Scientist: What is the target, and what sort of site does it offer?

Colleague: It is a DUF1722 domain-containing protein from Bacillales, possibly just one domain of it. The site is mostly helical and mixes charged side chains with aromatic and aliphatic ones.

Scientist: Here is the target sequence: MKERGLVEKLWREEKYHVLLHSQQYYNDIRQRLKTNISLTELEQLIHQALLLSPSTGSVINAYDHMWGYFKTLATEEEKRKAQDLKQRHVADAIPYSTLLHYLAILADKYHVSYLQQSKVLKK

The starting design is this 67-residue minibinder: MMTERERIIDRGMRLFDENLGASASPEERAEFRRQLEEAYDKWAAEGLPVDFLPFEVFDDFAHARAQ

How should I read the comparisons?

Colleague: Each mutant is made from the incumbent, the best design so far, and compared with it. Structures and binding effects alike are computed, not measured, and may be mistaken.

Scientist: What does F to D at position 52, in a binder loop, do?

Colleague: Predicted binding is weaker. A large hydrophobic ring gives way to a small acid that is costly to bury, which may matter. But neither the starting design nor this mutant has a reliable placement on the target, so no particular contact can be blamed.

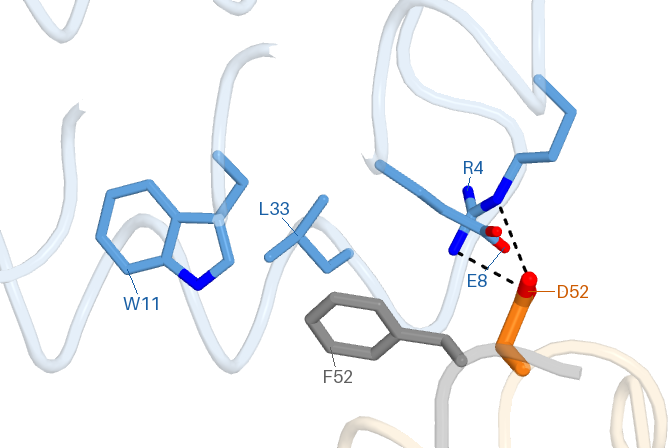
F to D at binder position 52, with the old side chain gray, the new one orange, and target residues R4, E8, W11 and L33 blue. Dashes in these pictures mark polar contacts in a single prediction; the discussion ignores those that don't recur across predictions.

Scientist: And N to L at position 19, in the binder's first helix?

Colleague: That also weakens predicted binding. Leucine is similar in size but lacks the amide's ability to hydrogen bond. With the pose uncertain, that is only a possible explanation.

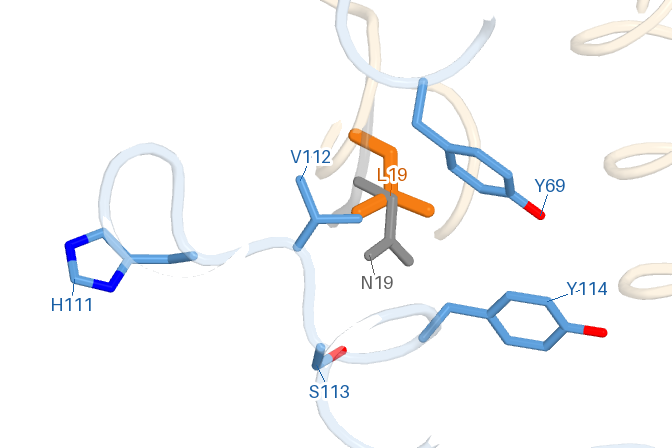
N to L at position 19, with target Y69, S113 and Y114.

Scientist: In the third helix, what about D to N at position 59?

Colleague: The mutant is predicted to bind more weakly. Asparagine keeps the shape and removes the negative charge, which suggests that the charge is useful, though no partner can be confidently assigned.

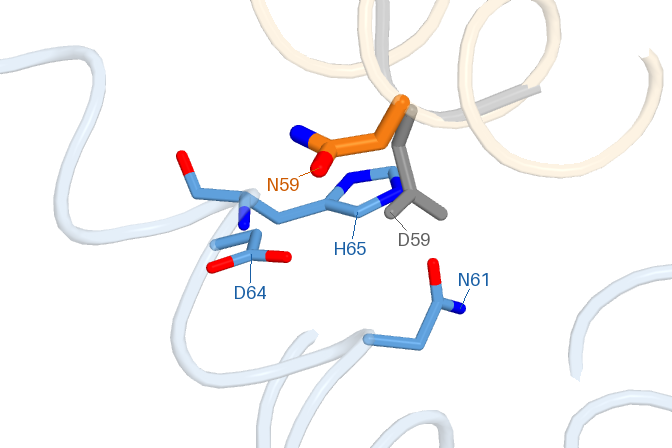
D to N at position 59, with the old binder laid onto the new pose beside target N61, D64 and H65.

Scientist: How does N to E at position 19 fare?

Colleague: Weaker binding is predicted. Glutamate is polar, but longer than asparagine and charged, so polarity alone seems insufficient here.

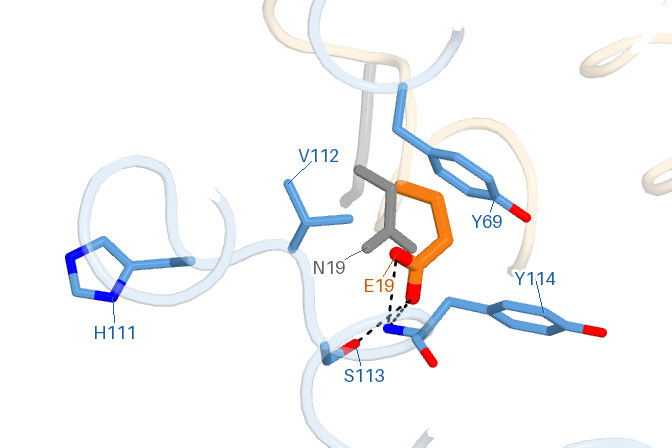
N to E at position 19, with target Y69, S113 and Y114.

Scientist: What about F to V at position 55, in the third helix?

Colleague: Predicted binding is about the same, and the incumbent stays. Giving up the ring has no evident cost, but without a settled pose that says little about its surroundings.

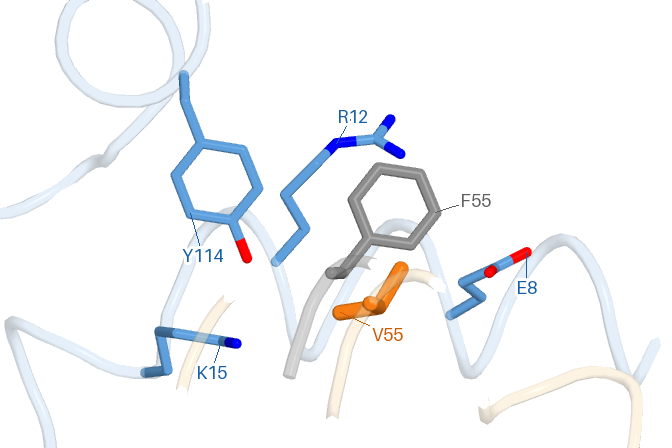
F to V at position 55, with target E8, R12, K15 and Y114.

Scientist: And S to L at position 23, in a loop?

Colleague: Computed binding is weaker. The loop may prefer a small residue that can hydrogen bond to a bulky hydrophobic one, although the placement is too doubtful to show why.

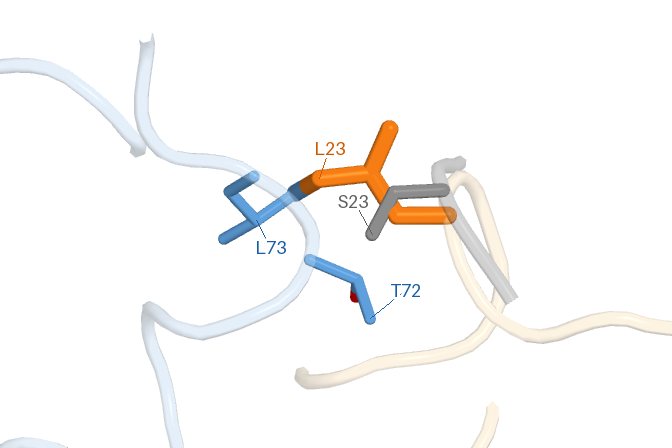
S to L at position 23, with target T72 and L73.

Scientist: What happens with D to Q at position 59?

Colleague: It comes out weaker in predicted binding. Like asparagine, glutamine offers a neutral amide, and its extra reach apparently does not make up for the missing charge.

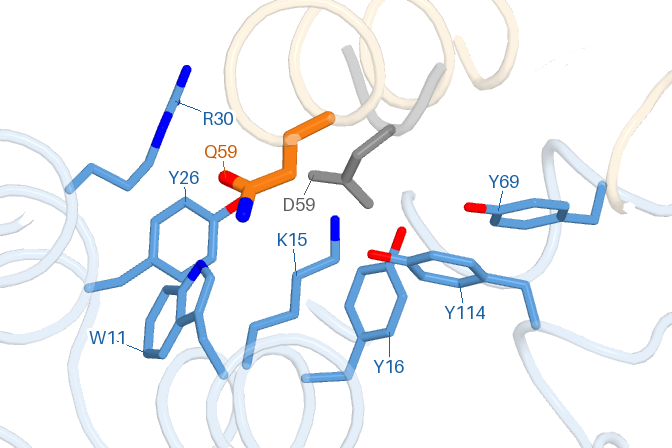
D to Q at position 59, with target K15, Y16, Y26 and R30.

Scientist: And H to P at position 63, in the third helix?

Colleague: Binding is expected to be weaker. Proline lacks the backbone NH that a helix uses for hydrogen bonding, so it may distort this segment. There are no dependable contacts to compare.

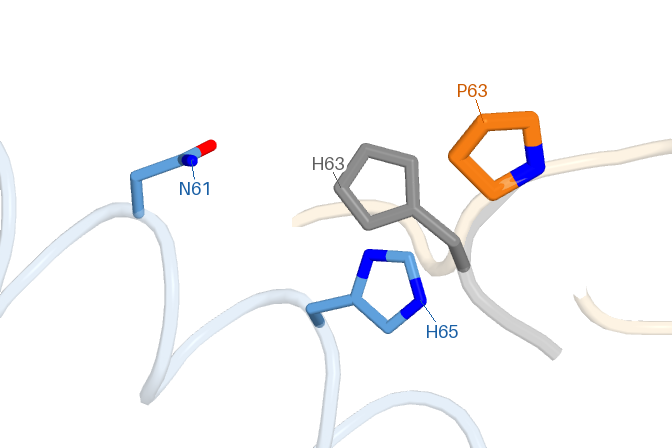
H to P at position 63, with target N61 and H65.

Scientist: How about D to I at position 59?

Colleague: Again the prediction is weaker binding. Two amides and now a hydrophobic side chain all fall short of aspartate, and loss of the carboxylate is what they have in common.

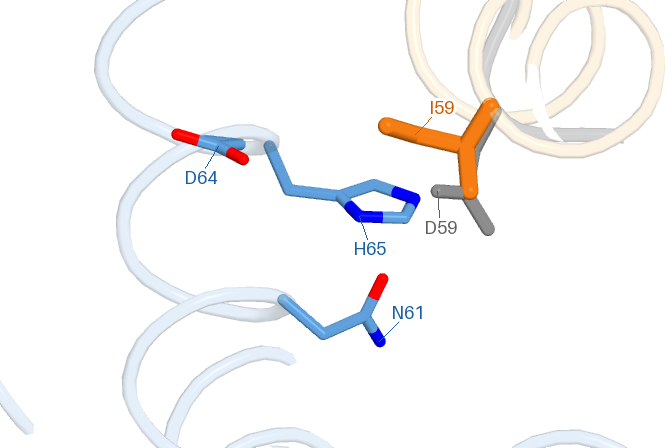
D to I at position 59, with the old binder laid onto the new pose beside target N61, D64 and H65.

Scientist: What does N to Y at position 19 give?

Colleague: Weaker predicted binding. With leucine, glutamate and tyrosine all doing worse, I infer a preference for a compact, neutral, polar side chain, though the pose remains unresolved.

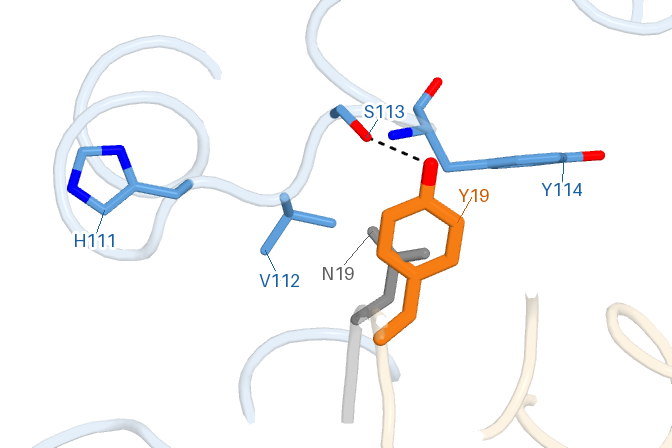
N to Y at position 19, with target H111, V112, S113 and Y114.

Scientist: And R to N at position 65, near the end of the third helix?

Colleague: Predicted binding is essentially unchanged, so the starting design remains the incumbent. The long, positive side chain seems dispensable in this poorly positioned binder.

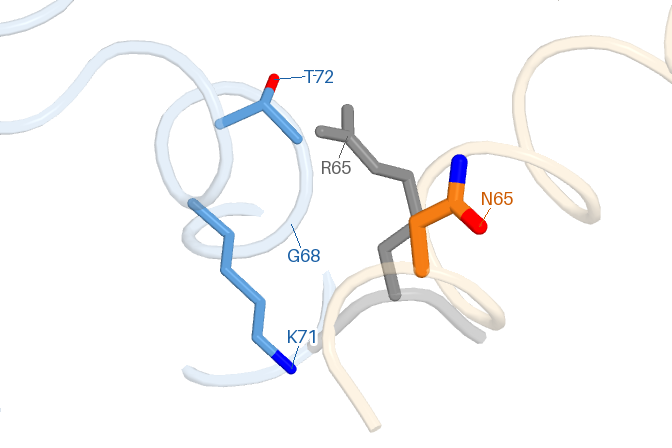
R to N at position 65, with target G68, K71 and T72.

Scientist: What about P to V at position 49, in the loop before the third helix?

Colleague: Predicted binding is stronger, and this mutant becomes the incumbent. The binder now has a credible pose. Its V49 rests against target R4, K34 and T35, and forms a backbone-to-backbone hydrogen bond with K34. Replacing proline frees the backbone from the ring and supplies an NH, which plausibly lets the loop pair with the target's main chain while valine adds nonpolar contact.

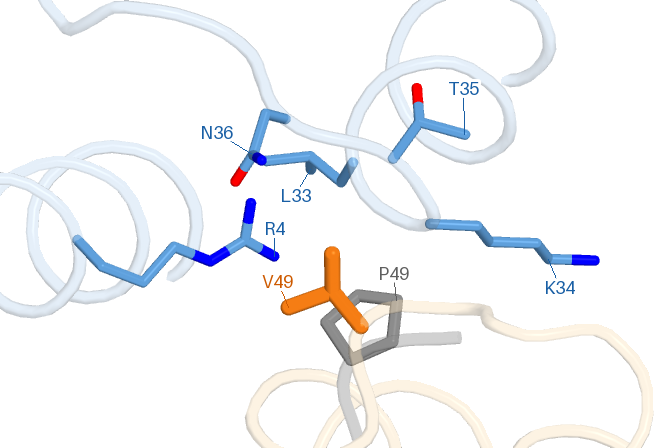
P to V at position 49, with target R4, K34 and T35.

Scientist: With V49 carried forward, what does L to D at position 15, in the first helix, do?

Colleague: It leaves predicted binding about level and is not kept. Binder L15 lies against target Y114, and aspartate preserves that contact while adding a hydrogen bond to it. Elsewhere, binder D51 gains a salt bridge with target R4, and binder F52 meets target R4 and V7, while binder V49 leaves R4. The cost of stripping water from the new acid may offset these gains.

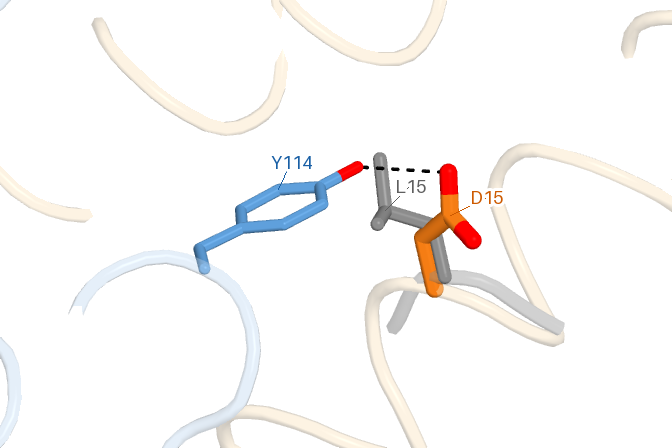
L to D at position 15, with target Y114.

Scientist: And E to D at position 56, in the third helix?

Colleague: Binding is predicted to be much stronger, making this the incumbent. Binder E56 already forms a salt bridge with target R30. Aspartate, shorter by one methylene, keeps the bridge and adds a hydrogen bond from its backbone to R30. The shorter acid may let the helix sit closer to the arginine.

Binder D51 also gains its bridge to target R4, and binder F52 settles against R4 and V7 as binder V49 loses R4. Those same changes accompany the substitution at position 15 without a net benefit, so the fit around R30 is the likelier cause.

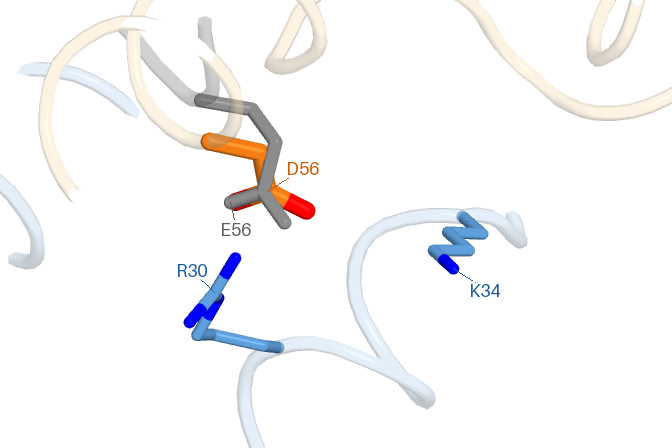
E to D at position 56, with target R30 and K34.

Scientist: On top of V49 and D56, how does F to L at position 55 fare?

Colleague: It strengthens predicted binding and is carried forward. Binder F55 contacts target E8 and Y114, whereas leucine touches both and R12 as well. Binder D51 also packs against target R4, while binder F52 loses contact with target W11. A smaller, nonplanar side chain may fit better here. Valine makes no difference in the starting design, but it is shorter still and that binder lacks a settled pose, so the two are not directly comparable.

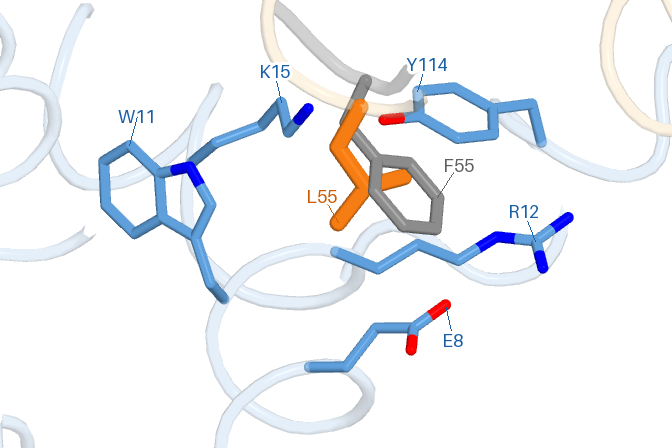
F to L at position 55, with target E8, R12 and Y114.

Scientist: What does H to P at position 63 do in this incumbent?

Colleague: Predicted binding is far weaker, and the incumbent stays. Binder H63 packs against target H65 and hydrogen bonds to it, whereas proline only grazes it. The pose moves too: binder S23 loses its hydrogen bond to target T72, binder L48 parts from target K34, and binder F52 from target V7. Proline is unfavorable in both backgrounds, consistent with a distorted helix, here with effects across the interface.

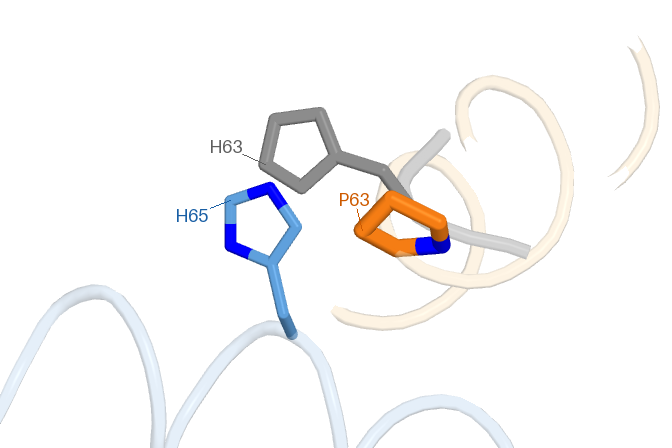
H to P at position 63, with target H65.

Scientist: And F to A at position 52?

Colleague: There is little change in predicted binding, and the substitution is not adopted. Binder F52 touches target R4, V7, E8 and L33, while alanine reaches only L33. The salt bridges from binder R11 to target E8 and from binder D51 to target R4 disappear, as does binder L55's contact with E8, although binder V49 regains R4. The contacts do not explain why so much loss is tolerated. The weaker prediction for aspartate here may reflect its charge more than the missing ring, though the backgrounds differ.

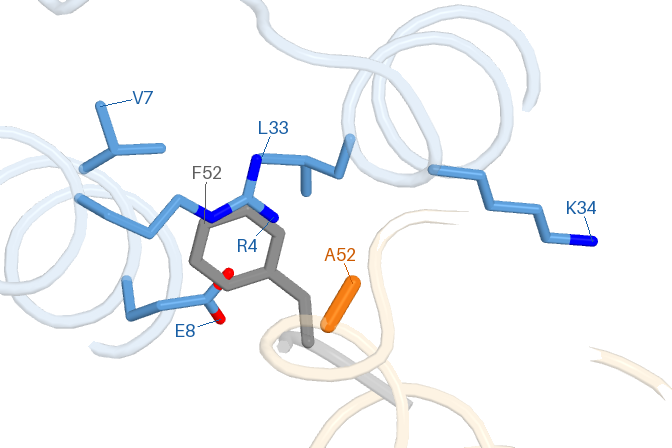
F to A at position 52, with target R4, V7, E8 and L33.

Scientist: What about A to V at position 62, in the third helix?

Colleague: Stronger binding is predicted, so this mutant takes over as the incumbent. Binder A62 touches target Y69, and valine covers target G68 as well. Glycine has no side chain, leaving room on the target helix that valine's extra methyl groups plausibly fill. The backbone of binder D59 gains a hydrogen bond to target H65, while binder H63 loses its hydrogen bond to H65, and the backbone of binder Q67 loses its bond to target K71.

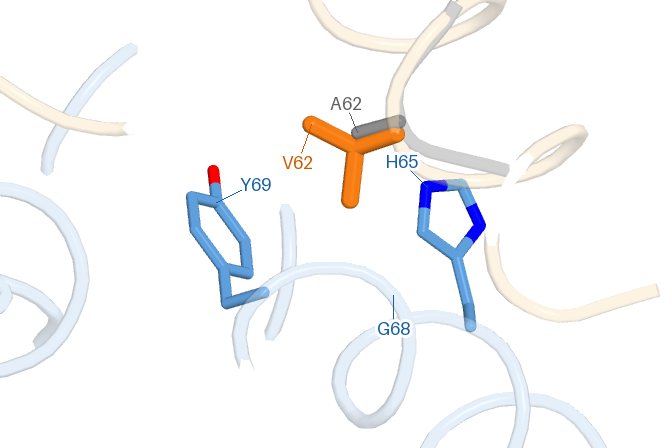
A to V at position 62, with target H65, G68 and Y69.

Scientist: Which design is best overall?

Colleague: The one combining P to V at position 49, E to D at position 56, F to L at position 55 and A to V at position 62. Its predicted binding is far stronger than the starting design's, and its interface is confidently modelled.

Its sequence is: MMTERERIIDRGMRLFDENLGASASPEERAEFRRQLEEAYDKWAAEGLVVDFLPLDVFDDFVHARAQ

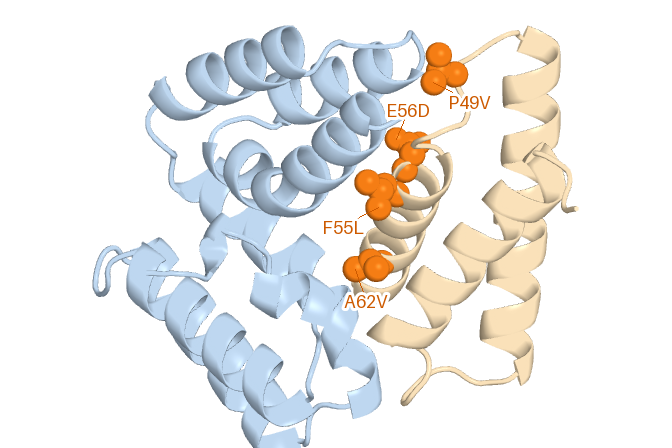
The whole final complex, with the target pale blue, the binder pale orange, and side chains that differ from the start as orange spheres.

Scientist: So what does this target want from a binder?

Colleague: The predictions favor short acids facing the target's basic residues. Binder D56 and D60 pair with target R30, and binder D51 with target R4. Binder D59 forms a salt bridge with target K15 and hydrogen bonds to target Y16 and Y26, which may explain why each replacement tried there does worse. Length counts as well as charge, since aspartate is strongly preferred to glutamate at position 56.

They also favor moderately sized aliphatic side chains. Valine at binder position 49 sits against target K34 and T35 with its backbone paired to K34, a lysine that binder W43 and L48 also touch. Leucine at 55 lies against target E8 and Y114 in the final model, and valine at 62 covers target G68 and Y69.

Small polar residues are preferred at binder N19, which hydrogen bonds to target S113 and the backbone of Y114, and at binder S23, which hydrogen bonds to target T72.

Scientist: And what should a design avoid?

Colleague: The predictions argue against proline at binder positions 49 and 63, removing the charge at 59, and replacing the compact polar residues at 19 and 23 with hydrophobic or longer ones. Aspartate at 52 is disfavored too, although alanine is tolerated. The warnings about 19, 23, 59 and the acid at 52 come from a binder without a reliable pose, so they are less certain. The best-supported pattern is a loop free to pair with target K34, followed by an intact helix presenting short acids and well-fitted aliphatic side chains.